A histidine on a loop marked one side of the site, with an arginine two residues along and a helix bearing acidic side chains nearby. The target was a methyltransferase family protein from Pseudomonadota, or possibly one domain of it, and the binder was an antibody Fv. All the structures and binding effects here were predicted, and none was measured.

Target sequence: MAIPAASEWVRRWAHLVPRDGVVLDVACGSGRHVRWFAQRNHSVVALDRDAQALAALAELPTVRIVHADLEPDEDSAAWPFEAHQRFAAVVVTQYLHRPLFDDLTEALAPGGVLLYETFAQGHETLGRPSNPRFLLRSGELLEVARHAALRVVAFEDGFVAGPKPAFVQRLCAVRESGGDVRDRETGSYDGPTRYDLPGQSATIPV

Starting antibody: VH: QVQLQESGPGLVKPSQTLSLTCSFSGFSYNLPAIRIGWIRQPSGKGLEWLAHINASDKKYYNPSLKSRLTISKDTSKNQVSLKITSVTAADTAVYFCAHLGFNTPGFDYWGQGTLVTVSS VL: DIQMTQSTSSLSASVGDRVTITCRASQSIGIFLNWYQQKPGKAVKLLIYYASSLQSGVPSRFSGSGSGTDYTLTISSLQQEDFATYFCQQAYSYPFTFGQGTKLEIK

Here is the predicted structure of the unmutated complex.
């Protein structure tokens, strides 16, 4: 069975995910990101409503499946995790249910990374999804990050020409772990966390 | 230095609404991200978690009291409020607000508590 | 709801004693257990989180142990300032719940 490649956005920012941390893939579908993170020494929680898609993933030794319907109706969410269950990464691709936004951001452990990528306003001119309910509004993921007091490392809101043309919005945001702690008595504070941006060559300025 | 201070009415009559305010200061991070909870202690008894409110304004309530509780946050005033409707003598307690830490999974800073008595 | 039980409501000890306070959960809660100290007229103080991790500023004579359902708080050499009431609390699932407390009194 041919599994789609992991998102370029997810691959670009995965280095920020704490080492050996547990990754939650929300609405994971066929599990392209589940498999990608499992191969890179992460335990993965694969969450989807499609039990058949999850069955193939249950065979992977570091993957735990969670079969749940997150959308009891358009205006509410059914989050399937207990208070203590927090993740080093929450990955959401090609999925939008606004009542879940607070559950998604609260699920981040200290130092945890939210990786979100889905269709945005404008995409209705190209095809499906065309319903505004499934299209992010301009800057909407920035508002999600701000509301949850996450540090935004990267954000894109625009058009990609290929391989399939799409309007997309993408976020990489971090729950900073040192924000409520001052210098410790032992002097072990090593300075601010450096969120490395992937290397890029010099580019032509404006 | 982190400080939390509860304020409340002291005495409330049965069937009325109890309103409490937690004022906080001394946190070194963005105050919209603050997480504050309410815990109460009836005289000579244990501690009961009531509610907390998180960075995203996500609210969590003890299910045994959920229909009577409302928690809200006003970061421009550095305050978190709790309301309890339709009070009875069973709501007589010392009420604490406490900070729920990002890096520790517990209530790491508490106020001194404020006594509320429900009596006619 | 997960019930937290501290079977001993009060305990008498002398300065210098080793003291153990116990806490039991009604179901497995792993390491998601906290310990608190309450003194009259003082703010409640977090001592231990994740069952065994010492909160910043807490003296090293305090330690916690346990996993699953059975937990202990140990004070290795009791000091005058340690006479207080001690509560356990689970952070595994909502609602968060506390033990009823163990009051540590001077003998």
């Amino acid at each position: 069975m041919a599994i789609p490649a992991a998102s370029e956005w997810v691959r670009r920012w995965a280095h920020l995910v704490p080492r050996d941390g547990v990754v939650l893939d929300v609405a994971c579908g066929s599990g392209r990101h589940v498999r990608w993170f499992a191969q890179r020494n992460h335990s993965v929680v694969a969450l989807d409503r499609d039990a058949q898609a999850l069955a193939a993933l249950a065979e992977l030794p570091t993957v735990r499946i969670v079969h749940a319907d997150l959308e009891p109706d358009e205006d509410s969410a059914a989050w399937p995790f207990e208070a203590h269950q927090r993740f080093a990464a929450v990955v959401v691709t090609q999925y939008l249910h606004r009542p879940l936004f607070d559950d998604l951001t609260e699920a981040l452990a200290p130092g945890g990374v939210l990786l979100y990528e889905t269709f945005a306003q404008g995409h209705e001119t190209l095809g499906r999804p065309s319903n505004p309910r499934f299209l992010l509004r301009s800057g909407e993921l920035l508002e999600v990050a701000r509301h949850a007091a996450l540090r935004v490392v990267a954000f894109e809101d625009g058009f990609v020409a290929g391989p399939k043309p799409a309007f997309v919005q993408r976020l990489c945001a971090v729950r900073e772990s040192g924000g409520d702690v001052r210098d410790r008595e032992t002097g072990s504070y090593d300075g601010p966390t450096r969120y490395d941006l992937p290397g890029q060559s010099a580019t032509i300025p404006v | 230095q982190v400080q939390l201070q509860e304020s409340g009415p002291g005495l409330v009559k049965p069937s009325q609404t109890l309103s409490l305010t937690c004022s906080f200061s001394g946190f070194s991070y963005n105050l919209p991200a603050i997480r504050i909870g309410w815990i109460r202690q009836p005289s000579g008894k244990g501690l009961e978690w009531l509610a907390h409110i998180n960075a995203s304004d996500k609210k969590y309530y003890n299910p045994s009291l959920k229909s009577r509780l409302t928690i809200s946050k006003d970061t421009s005033k550095n305050q978190v409020s709790l309301k309890i409707t339709s009070v009875t003598a069973a709501d007589t307690a010392v009420y604490f607000c406490a900070h729920l830490g990002f890096n520790t999974p517990g209530f790491d800073y508490w106020g001194q508590g404020t006594l509320v008595t429900v009596s006619s | 709801d997960i019930q937290m039980t501290q079977s001993t409501s009060s305990l008498s000890a002398s300065v210098g004693d080793r003291v153990t306070i116990t806490c039991r959960a009604s179901q497995s809660i792993g390491i998601f257990l906290n310990w608190y100290q309450q003194k009259p007229g003082k703010a409640v103080k977090l001592l231990i989180y994740y069952a065994s991790s010492l909160q910043s500023g807490v003296p090293s004579r305090f330690s916690g142990s346990g996993s699953g359902t059975d937990y202990t708080l140990t004070i290795s050499s009791l000091q005058q300032e340690d006479f207080a009431t001690y509560f356990c609390q689970q952070a595994y699932s909502y609602p968060f719940t506390f033990g009823q407390g163990t009051k540590l009194e001077i003998k």

Antibody residues carry a VH or VL label, target residues carry none, and numbering runs sequentially along each chain. At the start, VL Phe32 and VL Tyr92 lay against that histidine, His84. On the acidic helix, VH Asn54 hydrogen-bonded to Glu106 and VH Lys58 formed a salt bridge with Asp103. Each mutant was compared with the best design up to that point, its parent.

## Mutant 1

VH N54K, VH F102Y and VL F32Q came together. VH Asn54 had bonded to Glu106, VH Phe102 had met Asp180 through packing and a backbone hydrogen bond, and VL Phe32 had rested on His84. Predicted affinity was lower. The antibody could not be placed reliably, so no single change could be blamed.

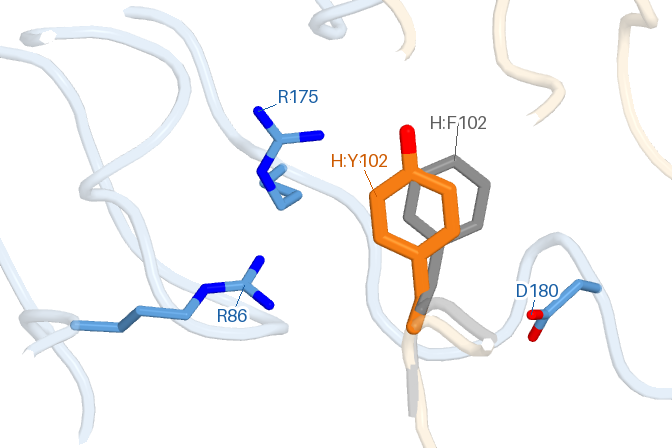
VH F102Y, laid onto the parent's pose near Arg86, Arg175 and Asp180, with the old side chain gray, the new one orange and target residues blue. The close-ups each come from a single predicted structure, whose polar contacts are dashed; the text follows the consensus of the predictions, so the two can differ.

## Mutant 2

VH N54I and VH F102H altered the same neighbors of Glu106 and Asp180, while VL Y92N replaced a tyrosine that lay against His84 and bonded to the backbone there and at Ala83. The changes were predicted to weaken binding greatly. No dependable pose emerged, though isoleucine's inability to form a side-chain hydrogen bond may have contributed.

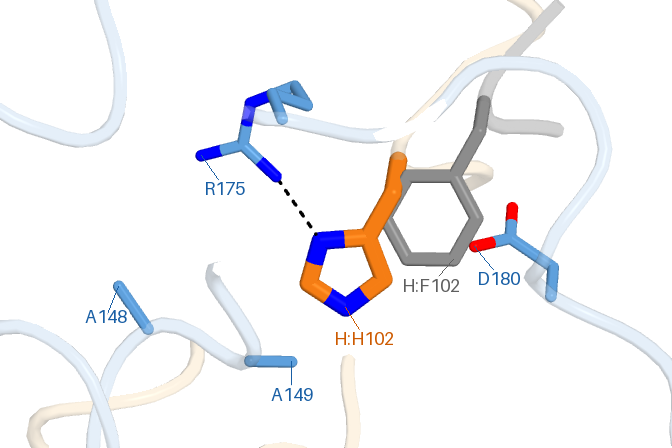
VH F102H with Ala148, Ala149, Arg175 and Asp180.

## Mutant 3

Next came VH Y29A, VL F32L and VL A91S. VH Tyr29 had grazed Gly179 and Asp180, VL Phe32 had leaned on His84, and VL Ala91 had just reached Ala83 and His84. By the model, this mutant was far less likely to bind. Its position was uncertain; perhaps losing two aromatic rings cost both packing and loop support.

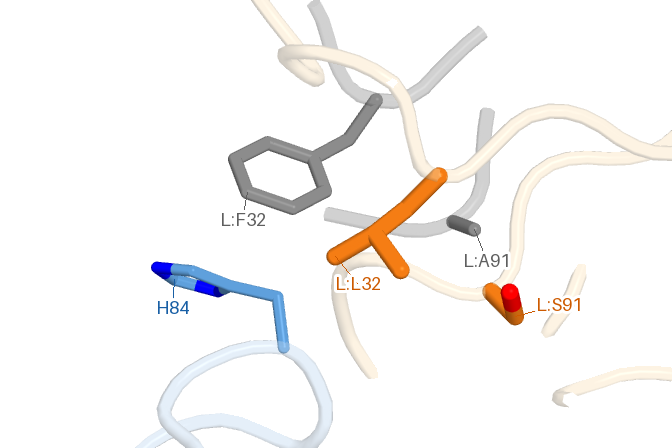
VL F32L and VL A91S beside His84.

## Mutant 4

VH N30L, VH A55R and VL Y92T replaced residues that had, respectively, brushed Ala149, sat against Ala148 and held the His84 loop. The modelled interface deteriorated badly, with no convincing placement. Arginine may have been too bulky for the alanine's space, although the lost tyrosine was another plausible cause.

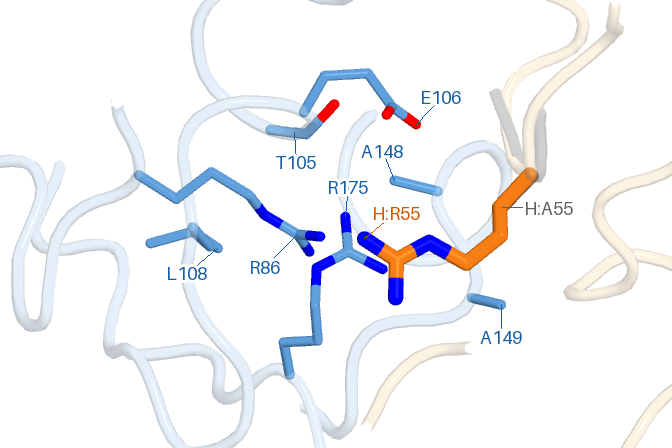
VH A55R, laid onto the parent's pose, among residues including Glu106, Ala148 and Arg175.

## Mutant 5

This mutant combined VH L31T, VH P105D and VL Y94R. Neither VH residue had kept a steady contact with the target, while VL Tyr94 had rested on Ala83. Predicted affinity was higher, and all three changes passed into the new parent.

VH Asp105 formed a salt bridge with Arg86. VH Thr31 made no lasting contact, but next to it VH Pro32 settled against His147, and VH Ala33 gained a backbone bond to His147 and packing against Ala148. VL Arg94 only grazed Ala83. The new charge pair was a likely contributor, though this mutant alone could not separate the changes.

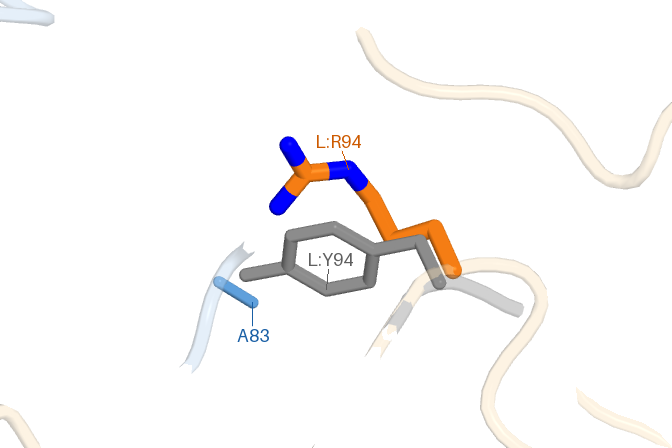
VL Y94R beside Ala83.

## Mutant 6

VH D57E, VH G101Y and VH Y109K altered residues in glancing contact: the first with Asp102, the second with Asp180, and the third with Val181 and Arg182. The combination was expected to reduce affinity. None of the replacements engaged the target steadily. VH Ala33 also lost its packing against Ala149, and VH Lys58 against Asp102, suggesting that the disturbance spread beyond the changed positions.

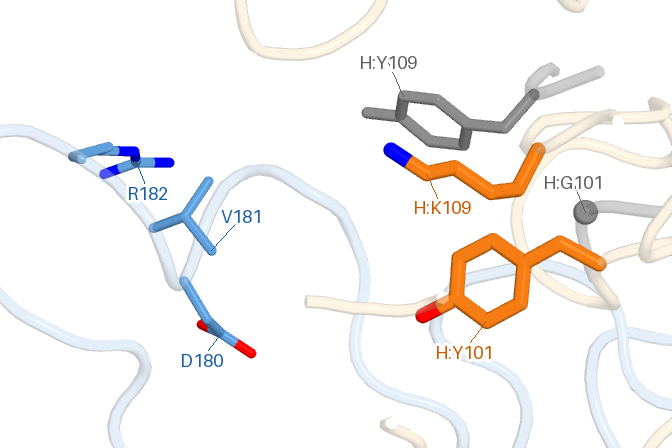
VH Y109K and VH G101Y with Asp180, Val181 and Arg182.

## Mutant 7

A single change, VH R35L, removed an arginine that only just reached Glu106. Predicted affinity was far lower, and the model found no reliable pose. So faint a contact did not explain the result. The arginine may have attracted the acidic helix from a distance or supported the surrounding loops.

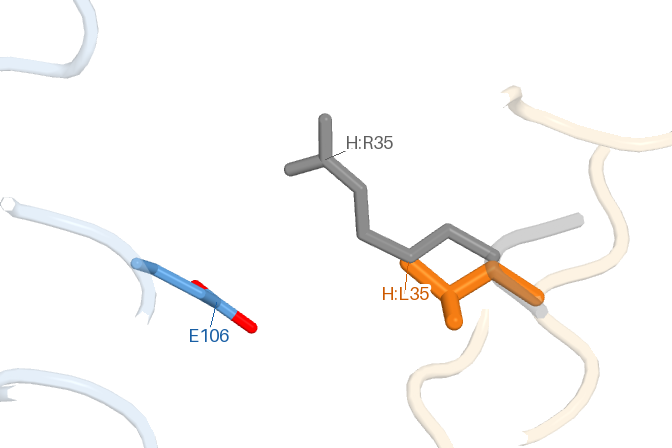
VH R35L beside Glu106.

## Mutant 8

VL F32L and VL S93R replaced residues that lay against His84 and Glu82, respectively. The pair was predicted to weaken binding sharply. An arginine near a glutamate might have formed a salt bridge, but there was no trustworthy pose to show one. As in Mutant 3, VL F32L had company, so its own effect stayed unresolved.

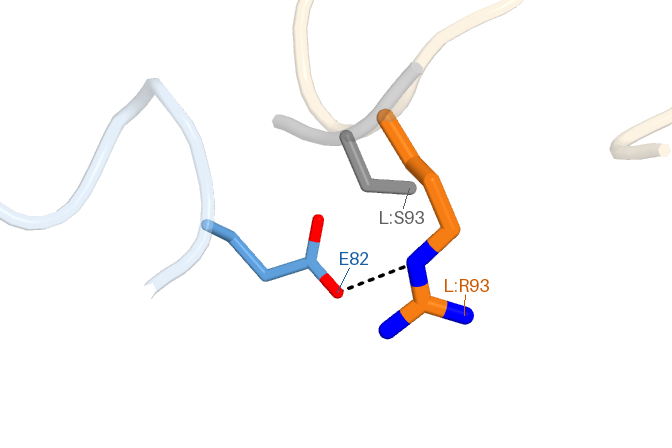
VL S93R beside Glu82.

## Mutant 9

Two rings became leucines in VH F102L and VL F96L. In the parent, VH Phe102 had pressed against Glu106 and Arg175, its backbone bonded to Asp180, while VL Phe96 had contacted Ala83. The modelled interface improved, and both changes were kept.

The antibody shifted. VH Leu102 now lay against Ala148 and bonded through its backbone to Arg175, which also gained a hydrogen bond from VH Asn103. VH Pro32 moved onto Ala149 and VH Ala33 onto His147, while VL Leu96 had no steady contact. Smaller side chains may have allowed a better seating, but neither change was tested alone.

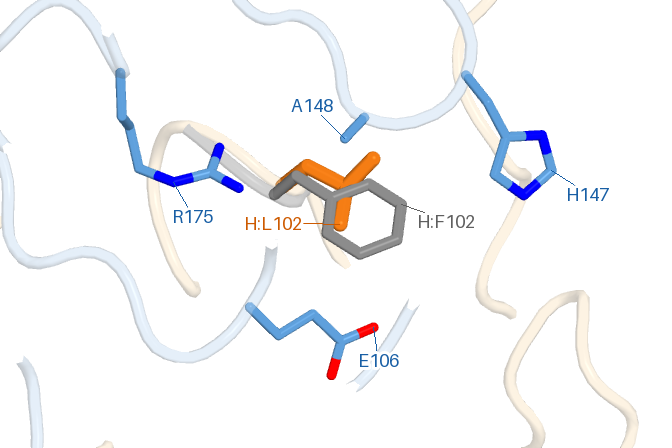
VH F102L with Glu106, His147, Ala148 and Arg175, the parent laid onto the new pose.

## Mutant 10

Here the changes were VH N30Q, VH D105Q and VL Y92L. VH Asn30 had skimmed Arg146, VH Asp105 had paired with Arg86, and VL Tyr92 had held His84 by packing and hydrogen bonds. The model rated this mutant much less likely to bind. The antibody adopted a different pose, with VH Gln105 at Ala58 and VL Leu92 at Thr62, probably because two anchors had gone at once.

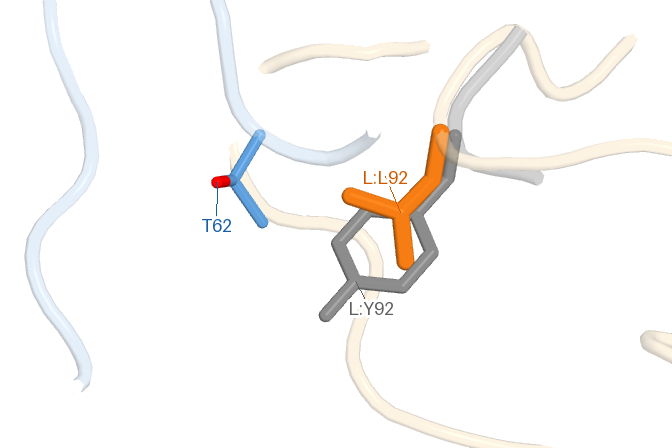
VL Y92L beside Thr62, the parent laid onto the new pose.

## Mutant 11

VL Y50I exchanged a tyrosine resting on Pro110 for a branched aliphatic residue. This was expected to reduce affinity greatly. The isoleucine kept no contact, and the pose shifted. VH Arg35 lost the salt bridge it had by then made with Glu106 and approached the like-charged Arg86, while VH Asn103 traded Arg175 for the backbone of Glu176. The tyrosine's reach apparently helped position the whole Fv.

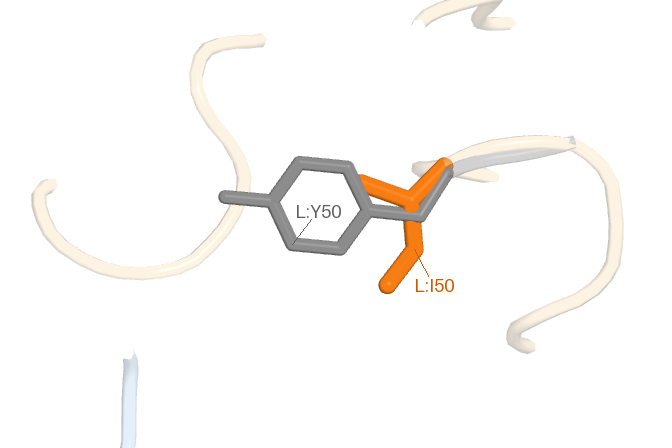
VL Y50I, the parent laid onto the new pose, with no target residue close enough to draw.

## Mutant 12

VL S53H enlarged a serine in faint contact with Gly179. Predicted affinity was essentially unchanged, and the parent was retained. The histidine merely brushed Ser177 and Gly178, consistent with a peripheral position that had room for a ring but little for it to hold.

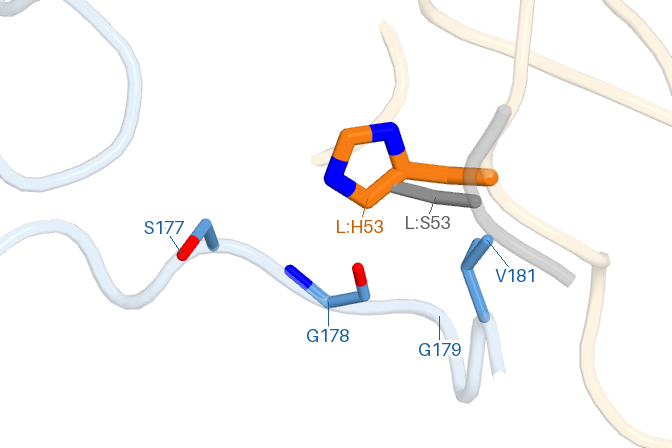
VL S53H with Ser177, Gly178, Gly179 and Val181.

## Mutant 13

VL A91F put a large ring in place of an alanine with no stable target contact. The change was predicted to strengthen binding, and this mutant became the parent.

VL Phe91 itself touched Ala83 and Arg86 only lightly. Elsewhere, however, VH Asp105 gained a salt bridge with Arg175, VL Tyr50 gained a hydrogen bond to Arg86, and VH Asn103 now bonded to Arg175 through its backbone. The ring probably acted indirectly, filling space and arranging its neighbors around the two arginines.

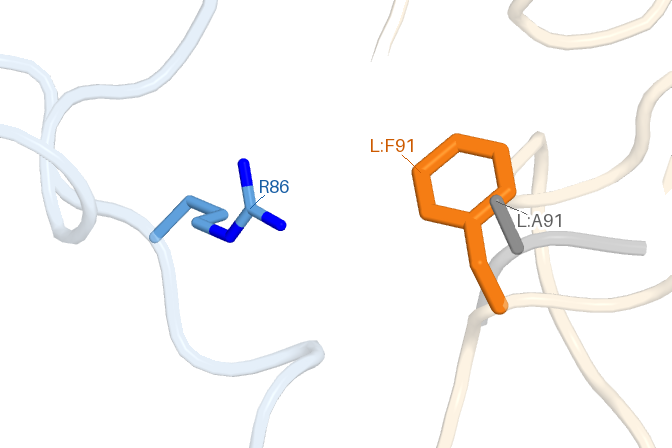
VL A91F beside Arg86.

## Mutant 14

VH L102E was combined with VL Y92F and VL S93V. VH Leu102 had engaged Ala148 and Arg175, VL Tyr92 had bonded to His84 through both backbone and side chain, and VL Ser93 had grazed Ala83. The modelled interface deteriorated severely.

In a different pose, VH Glu102 had no steady partner, and both new VL residues lay against Val66 and Phe81. A charge may have suited the Ala148 contact poorly, and the more hydrophobic VL loop may have preferred another surface.

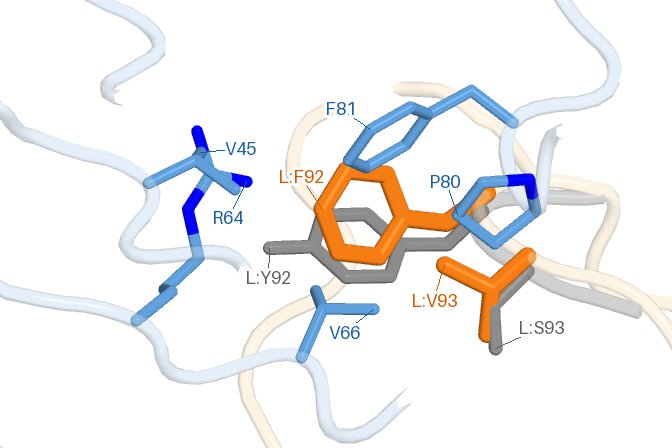
VL Y92F and VL S93V with Val45, Arg64, Val66, Pro80 and Phe81, the parent laid onto the new pose.

## Mutant 15

VL F32Y added just a hydroxyl to the ring that lay against His84 and Arg86. Predicted affinity was much lower. The tyrosine kept His84 but lost Arg86, and the antibody shifted. As in Mutant 11, VH Arg35 gave up Glu106 and came near Arg86. There seemed to be little room for an extra polar group at the ring's tip.

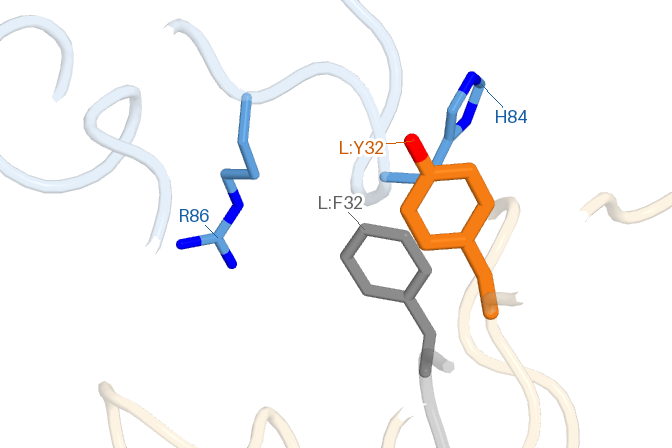
VL F32Y with His84 and Arg86.

## Mutant 16

VH P32L and VH A33L were joined by VL Y92F. VH Pro32 had sat on Ala149, VH Ala33 had fitted against His147 with a bond between their backbones, and VL Tyr92 had held His84. This mutant was far less likely to bind, by the model, and could not be placed with confidence. The leucines may have crowded a close backbone approach, though the missing hydroxyl could also have mattered.

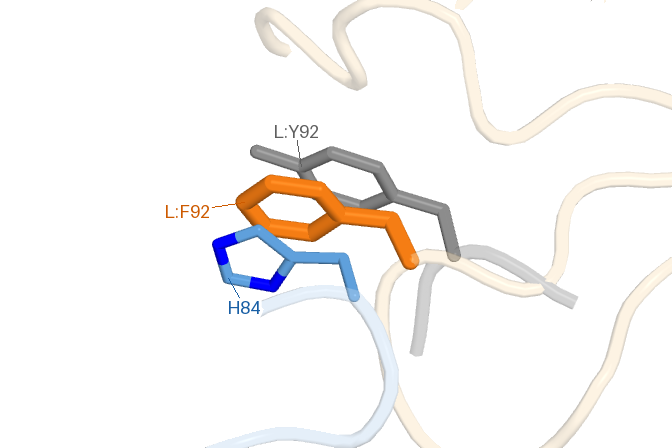
VL Y92F beside His84.

## Mutant 17

VH D105G removed the carboxylate that bridged Arg86 and Arg175. It was predicted to weaken binding drastically, and no reliable pose remained. Because this change came alone, it supported a central role for the aspartate, most likely through its charge, although glycine may also have loosened the loop.

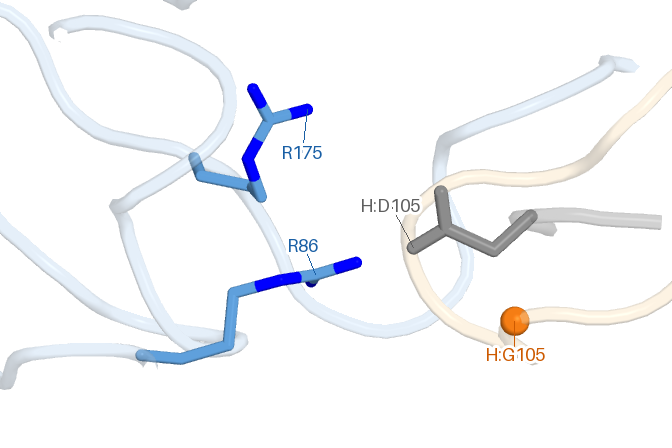
VH D105G with Arg86 and Arg175.

## What the predictions favored

The best design was Mutant 13, which carried VH L31T, F102L and P105D together with VL A91F, Y94R and F96L. Its predicted affinity was far higher than the starting antibody's, and its interface was modelled with confidence.

Final antibody: VH: QVQLQESGPGLVKPSQTLSLTCSFSGFSYNTPAIRIGWIRQPSGKGLEWLAHINASDKKYYNPSLKSRLTISKDTSKNQVSLKITSVTAADTAVYFCAHLGLNTDGFDYWGQGTLVTVSS VL: DIQMTQSTSSLSASVGDRVTITCRASQSIGIFLNWYQQKPGKAVKLLIYYASSLQSGVPSRFSGSGSGTDYTLTISSLQQEDFATYFCQQFYSRPLTFGQGTKLEIK

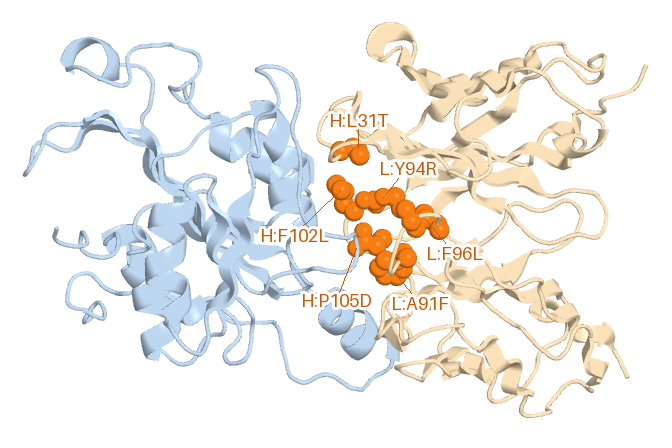
The whole final complex, with the target pale blue, the antibody pale orange and side chains that differ from the start as orange spheres.

The predictions favored a binder organized around Arg86 and Arg175. That meant aspartate at VH 105 to pair with both, tyrosine at VL 50 to hydrogen-bond to both and rest on Pro110, and phenylalanine at VL 91, apparently as support. At His84 they favored phenylalanine at VL 32 and tyrosine at VL 92, although the latter was never changed alone.

Along the acidic helix, the preferred design offered positive and polar side chains: VH Arg35 and VH Asn54 for Glu106, VH Ser56 for Asp102, and VH Lys58 for Asp103. Of these, only the arginine was tested singly. From Arg146 to Ala149, it used backbone hydrogen bonds from VH 30, 31 and 33, with compact nonpolar packing from VH Pro32, VH Ala33 and VH Leu102.

The predictions argued most directly against removing the charge at VH 35 or VH 105, replacing the VL 50 ring with isoleucine, or adding a hydroxyl at VL 32. With less certainty, since the changes came in groups, they also disfavored bulky residues at VH 32, 33 and 55, an acid at VH 102, and giving up the tyrosine at VL 92.